Biochemist: What is the target, and where does the binder sit?

Structural biologist: It is a bacterial transcriptional regulator of the BlaI/MecI/CopY family. The site is mainly its C-terminal helices, plus a patch near the N-terminus, and the binder is a three-helix miniprotein of 63 residues.

Biochemist: The target sequence is: MKSIKSKLSDTEFEVMKVVWENTPPITSAIVMEQLGNDKHWKIATVLTLLQRLVNKGFLRTEKFSKERLYYPIVDRDEYLTLETKKFIKEYHNNSLKSFMDLLFMAGSISSKEIEELDELIKNRKDWSD

The starting binder is: MLADEDRRFLEKYFGGESAAEALMEVFELFTGEEPSEEAYEEFERVLRDYKEAFERRRRRRRR

Structural biologist: All structures and binding effects here are computed estimates, awaiting experimental confirmation.

Biochemist: Is the interaction likely to be reinforced by Glu28Tyr + Glu33Lys + Leu47Val in the binder?

Structural biologist: Yes, it is predicted to be reinforced, and this design becomes the running best. Tyr28 trades a salt bridge with the target's Arg124 for a hydrogen bond. Lys33, in a loop, pairs with the target's Asp77, where glutamate had no steady partner. On helix 3, the smaller Val47 leaves the target's Phe104 and Ile114, keeps Leu117, and meets Asp118 and Ile121. The new charge pair plausibly helps, but the three effects cannot be separated.

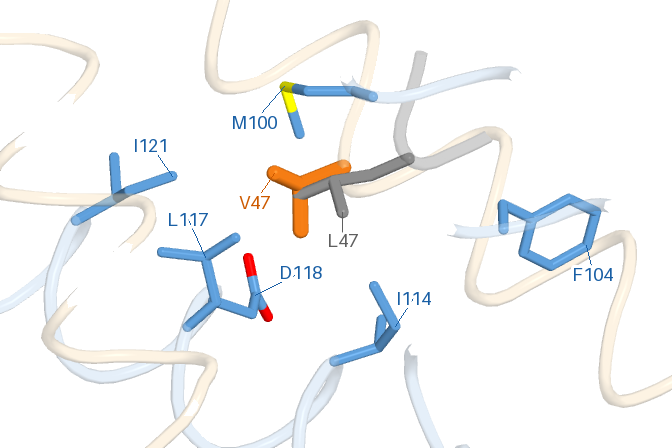
Leu47Val, with the old side chain gray, the new one orange, and target residues including Leu117, Asp118 and Ile121 blue. In every panel, a dashed line is a polar contact in that particular model; the discussion ignores those that don't recur across predictions.

Biochemist: How does Lys12Glu + Glu37Asn alter recognition of the target?

Structural biologist: Predicted recognition worsens sharply, with no reliable placement of the binder. Lys12, on helix 1, had a salt bridge to the target's Asp10 and a hydrogen bond to its Leu8 backbone. Glu37 only grazed the target's Lys125. Repulsion between Glu12 and Asp10 is a possible cause.

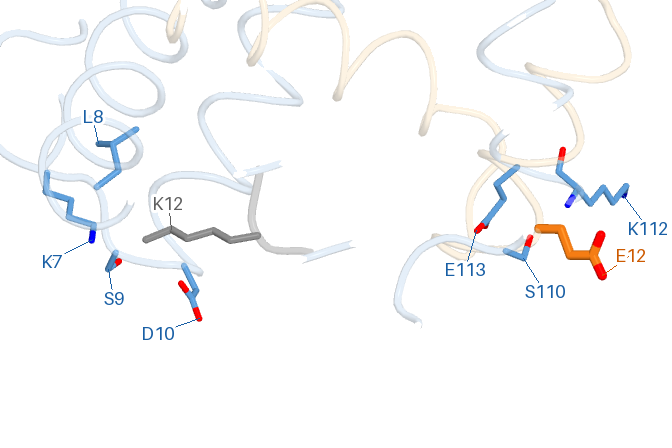
Lys12Glu, overlaid on the earlier pose, near the target's Lys7, Leu8 and Asp10.

Biochemist: Glu5Phe + Lys12Tyr would impair recognition. True?

Structural biologist: True, the predicted impairment is large. Phe5 exchanges the target's Tyr91 for Glu83 and Thr84, while Tyr12 abandons the target's Asp10 for Lys17, Glu21, Arg76 and Leu80. The binder's Asp6 also loses its hydrogen bond to the target's His92, suggesting that helix 1 is displaced.

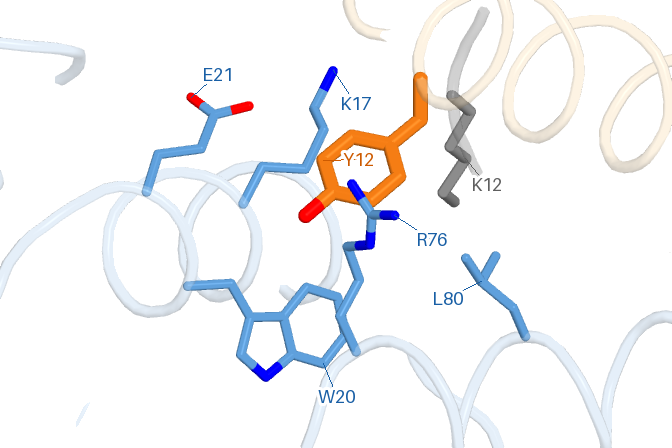
Lys12Tyr, with the old binder overlaid on the new pose, near the target's Lys17, Glu21, Arg76 and Leu80.

Biochemist: Suppose we introduce Phe14Trp + Phe54Asn. What happens to binding?

Structural biologist: Predicted binding decreases. Trp14 settles against the target's Leu80, which phenylalanine only brushed. On helix 3, however, Phe54 covered the target's Phe104, Ser110, Ser111 and Ile114, and the small, polar Asn54 hardly reaches that patch. Losing this nonpolar cover seems the likelier cause.

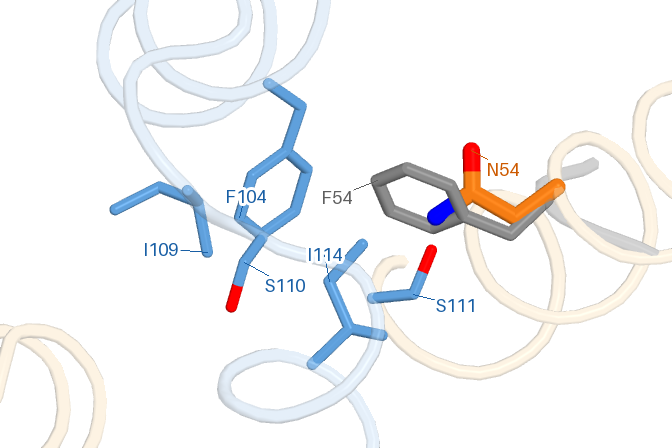
Phe54Asn beside the target's Phe104, Ser111 and Ile114.

Biochemist: Evaluate the effect of Phe30Leu + Phe54Ser on affinity.

Structural biologist: Predicted affinity decreases. Leu30, on helix 2, keeps the target's Lys85 and Ile88 and adds Thr84, but loses Asn94 and Leu96. Ser54, like asparagine, makes only glancing contact. Both rings may supply useful reach, though neither is tested alone.

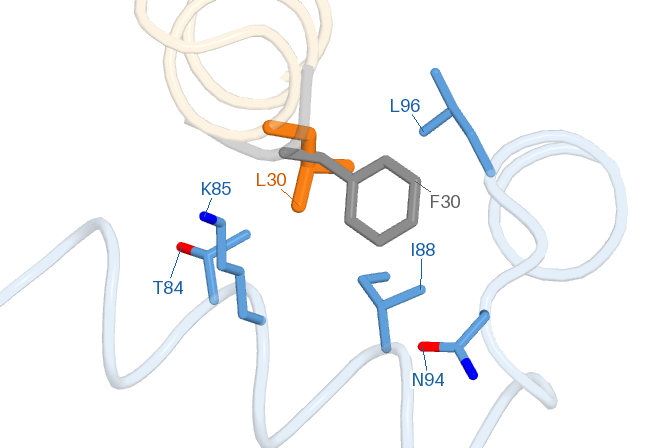
Phe30Leu among the target's Thr84, Lys85, Ile88, Asn94 and Leu96.

Biochemist: Does Glu44Met leave binding unchanged?

Structural biologist: No, predicted binding drops steeply, and the pose becomes uncertain. Glu44, on helix 3, lay against the target's Ile121 and formed a salt bridge with its Lys125. Methionine could offer packing but no charge, so the acid appears to matter.

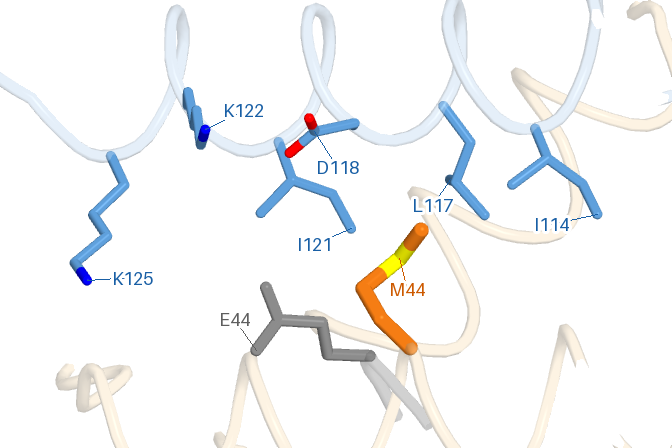
Glu44Met near the target's Ile121, Lys122 and Lys125.

Biochemist: Is Phe14His + Ala19Leu + Tyr28Leu likely to reinforce the interaction?

Structural biologist: No, it is predicted to be badly undermined. His14 has no lasting contact, and Leu28 touches the target's Arg124 but cannot hydrogen-bond to it. Leu19 adds the target's Ile109, while the binder's Lys12 loses its bond to the target's Leu8 backbone. The added packing apparently fails to offset these losses.

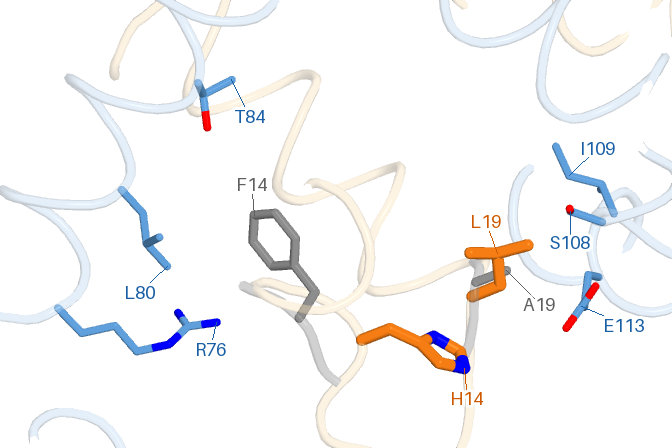
Ala19Leu and Phe14His with the target's Leu80, Ile109 and Glu113.

Biochemist: How does Leu10Gln + Ala19Ile + Ala20Gly affect recognition?

Structural biologist: Recognition is predicted to be far poorer, with no dependable pose. Leu10 rested on the target's Phe99 and Leu103, a greasy surface ill suited to glutamine. Ala19 touched the target's Glu113, and Ala20 its Glu116 and Leu117. Branched isoleucine and flexible glycine may also unsettle the start of helix 2.

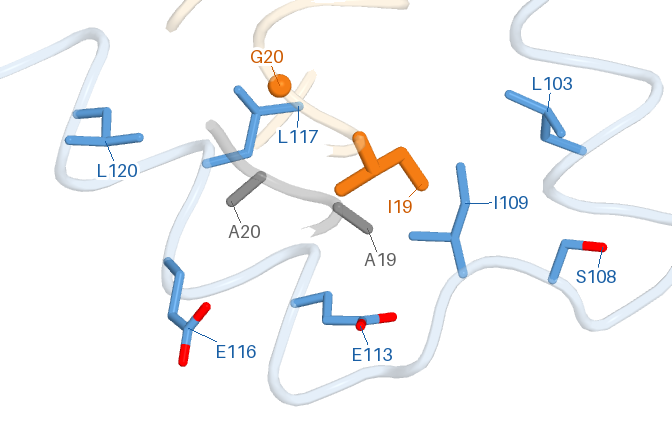
Ala20Gly and Ala19Ile, overlaid on the earlier pose, near the target's Glu113, Glu116 and Leu117.

Biochemist: Phe9Ser + Glu37Trp + Lys51Arg would impair recognition. True?

Structural biologist: True, severely so in the prediction, which finds no convincing pose. Phe9 nestled against the target's Thr84, Phe87 and Phe99, a space serine cannot fill. Lys51 paired with the target's Glu115 and Asp118. Since arginine keeps that charge and Glu37 was peripheral, I suspect the missing ring, without proof.

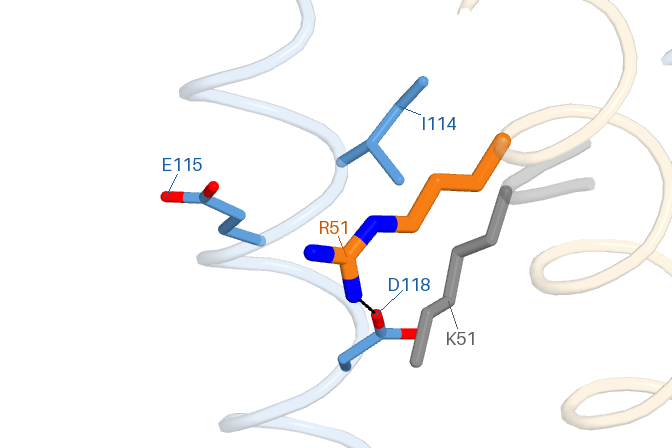
Lys51Arg beside the target's Ile114, Glu115 and Asp118.

Biochemist: What happens to binding with Lys12Asn alone?

Structural biologist: Predicted binding decreases greatly. Asn12 only skims the target's Asp10 and Phe13, losing both the salt bridge and the backbone hydrogen bond. This isolates position 12 as sensitive, perhaps because a short side chain cannot span the gap.

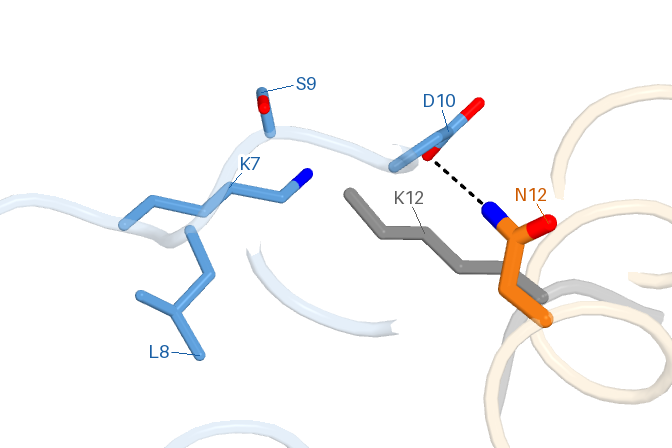
Lys12Asn near the target's Lys7, Leu8 and Asp10.

Biochemist: How would you evaluate affinity after Lys12Leu + Leu29Phe + Arg57Gln?

Structural biologist: There is no discernible predicted effect, so the running best stays. Leu12 lies against the target's Asp10 and Phe13, Phe29 adds the target's Asp77 to Leu80, Thr81 and Thr84, and Gln57 lets go of the target's Phe104. The binder's Arg8 now pairs with the target's Asp10. Lysine at 12 is therefore replaceable here, possibly because packing and a substitute salt bridge compensate.

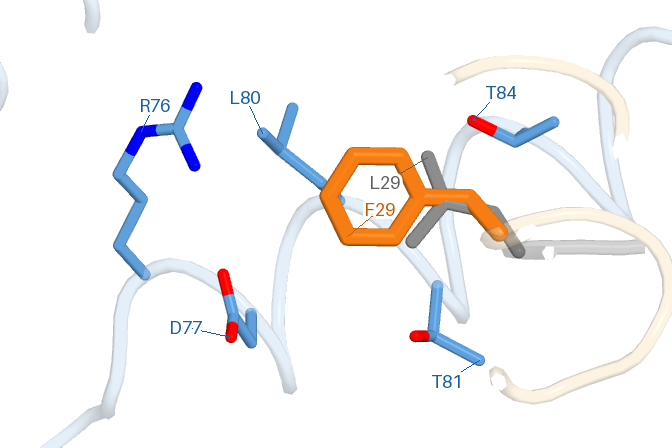
Leu29Phe against the target's Asp77, Leu80, Thr81 and Thr84.

Biochemist: Is binding unchanged by Ala19Asn + Glu34Asp?

Structural biologist: No, predicted binding goes up, and both mutations enter the running best. Ala19 simply touched the target's Glu113. Asn19 hydrogen-bonds to the target's Ser108 backbone and rests on Ile109, while its own backbone bonds to Glu113. An amide suits the exposed backbone of that target loop. Position 34 has no steady contact either way, so Asn19 is the likelier contributor.

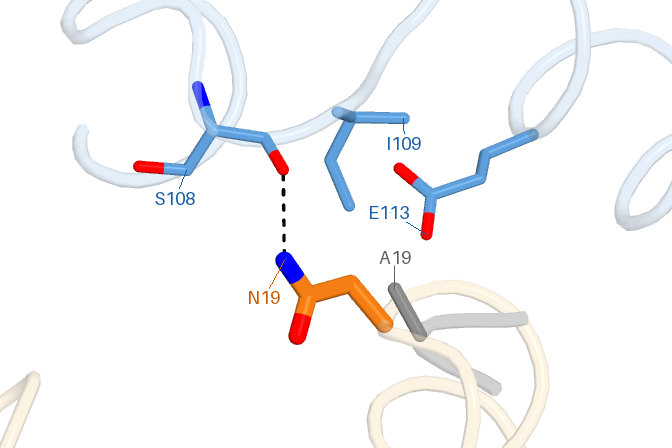
Ala19Asn with the target's Ser108, Ile109 and Glu113.

Biochemist: Would Lys12Gln + Tyr13Thr + Asn19Arg reinforce the interaction?

Structural biologist: No, the prediction has it greatly weakened. Gln12 keeps the bond to the target's Leu8 backbone but loses Asp10 and Phe13. Thr13 retains only the target's Leu80, giving up tyrosine's contact with Phe13 and hydrogen bond to Glu83. Arg19 keeps just the bond to the target's Ser108. All three shed contacts, so the cost may be shared.

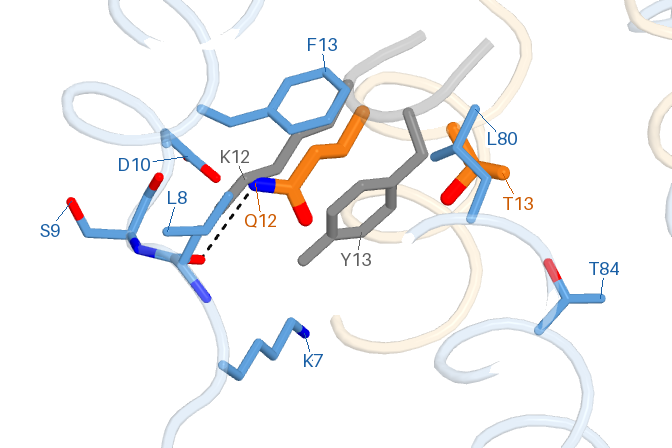
Lys12Gln and Tyr13Thr near the target's Leu8, Asp10, Phe13 and Leu80.

Biochemist: How does Phe43Asn alter recognition?

Structural biologist: It worsens in the prediction. Phe43, on helix 3, spanned the target's Met100, Leu117 and Ile121, whereas Asn43 reaches only Ile121. The binder's Met24 also slips off the target's Leu117. This hydrophobic cluster seems to need a large nonpolar partner.

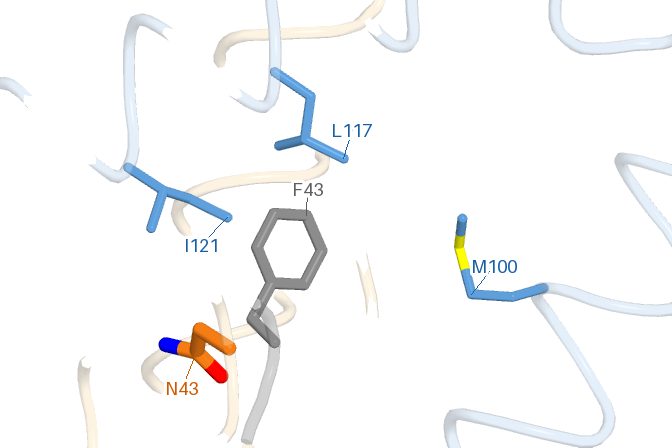
Phe43Asn facing the target's Met100, Leu117 and Ile121.

Biochemist: Glu44Lys would impair recognition. True?

Structural biologist: True, predicted recognition falls drastically, leaving no trustworthy pose. In the current running best, Glu44 only packs on the target's Ile121, so direct contacts don't explain this fully. Still, the target's Lys122 and Lys125 are nearby, and a preference for negative charge would fit both the methionine and lysine results.

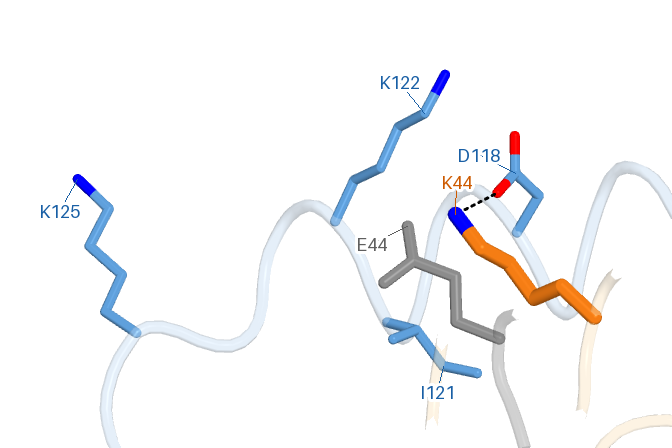
Glu44Lys near the target's Ile121, Lys122 and Lys125.

Biochemist: If we introduce Glu5Phe + Lys12Glu, what happens to binding?

Structural biologist: Predicted binding decreases heavily. Phe5 leaves the target's Tyr91 for Glu83 and Phe87. Glu12 moves away from the target's Asp10 and forms salt bridges with its Lys17 and Arg76. These arise in a shifted pose, and apparently do not replace the original anchoring.

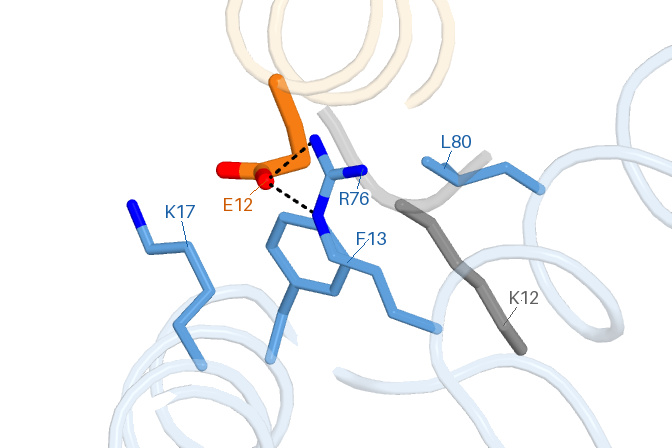
Lys12Glu, with the old binder overlaid on the new pose, near the target's Phe13, Lys17 and Arg76.

Biochemist: Evaluate the effect of Asp6Glu on affinity.

Structural biologist: Predicted affinity increases, making this the running best. On helix 1, Glu6 keeps aspartate's hydrogen bond to the target's His92 and contacts with Phe87 and Leu102, and adds packing on His92, Phe99 and Leu103. The binder's Leu2 gains the target's Met105, and Ala3 gains Leu102 and Leu103. One extra methylene probably lets the acid hold its bond while the N-terminus seats more snugly.

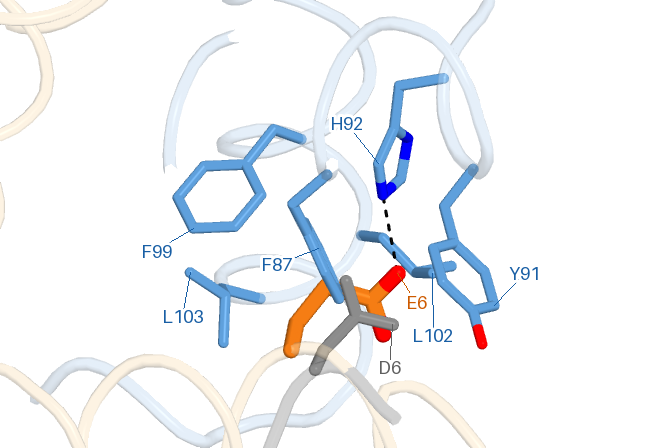
Asp6Glu among the target's Phe87, His92, Phe99, Leu102 and Leu103.

Biochemist: Does Ala3Ser + Glu6Asp leave binding unchanged?

Structural biologist: No, predicted binding goes far down. Asp6 keeps the target's His92 bond and Phe87 contact but loses Phe99, Leu102 and Leu103. Ser3 loses alanine's hold on those same leucines. The drop exceeds the earlier gain from Glu6, suggesting that a hydroxyl at position 3 adds its own cost.

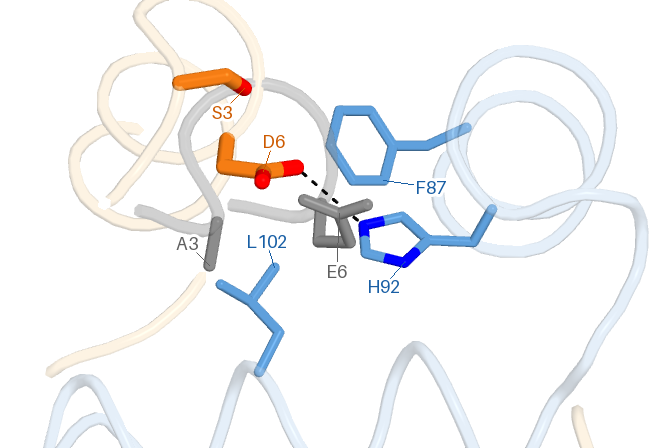
Glu6Asp and Ala3Ser, with the old binder overlaid on the new pose, near the target's Phe87, His92 and Leu102.

Biochemist: Is the interaction likely to be reinforced by Glu21Val?

Structural biologist: No, it is predicted to stay about as it is, and valine is not kept. On helix 2, Val21 removes a negative charge near the target's Glu116 and touches its Trp127. Both changes look favorable, so the contacts don't explain the flat result.

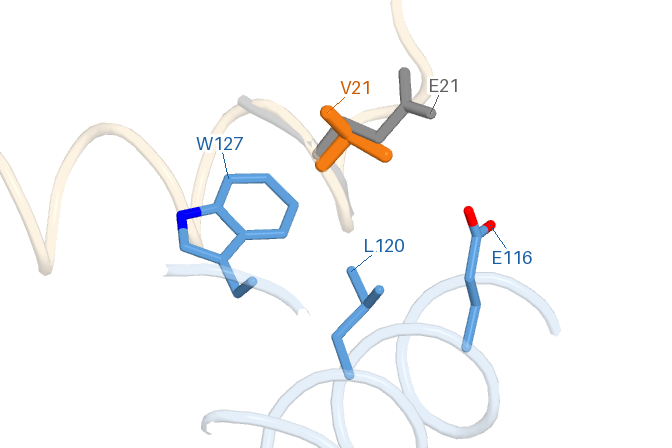
Glu21Val near the target's Glu116, Leu120 and Trp127.

Biochemist: Which design is best overall?

Structural biologist: The one carrying Asp6Glu + Ala19Asn + Glu28Tyr + Glu33Lys + Glu34Asp + Leu47Val. It is predicted to bind far better than the start, with a confidently modelled interface.

Its sequence is: MLADEERRFLEKYFGGESNAEALMEVFYLFTGKDPSEEAYEEFERVVRDYKEAFERRRRRRRR

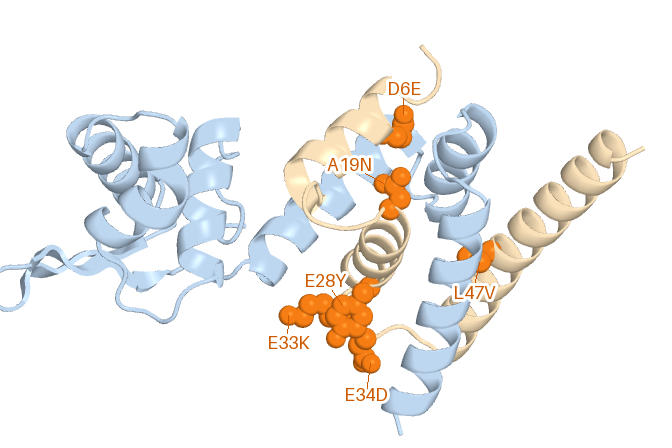
The final complex, with the target pale blue, the binder pale orange, and side chains that differ from the start as orange spheres.

Biochemist: So what does this target want from a binder?

Structural biologist: The predictions favor broad nonpolar cover, edged with well-placed polar groups. The clearest evidence comes from single mutations: glutamate at binder position 6 for the target's His92 and neighboring hydrophobic residues, phenylalanine at 43 for its Met100, Leu117 and Ile121, glutamate at 44 near its lysines, and lysine at 12 for its Asp10, although leucine is tolerated there alongside other changes.

Combined mutations suggest keeping the binder's Ala3, Phe9 and Leu10 against the target's Phe87-to-Leu103 surface, aromatic rings at 13, 30 and 54, and asparagine at 19 for the target's Ser108 backbone. The binder's Tyr28, Lys33 and Val47 are favored as a set.

The predictions argue against small polar replacements for the packed rings, removing the acid at 44, and putting asparagine, or probably an acid, at 12. New contacts seem to offer little when they pull helix 1 from its place.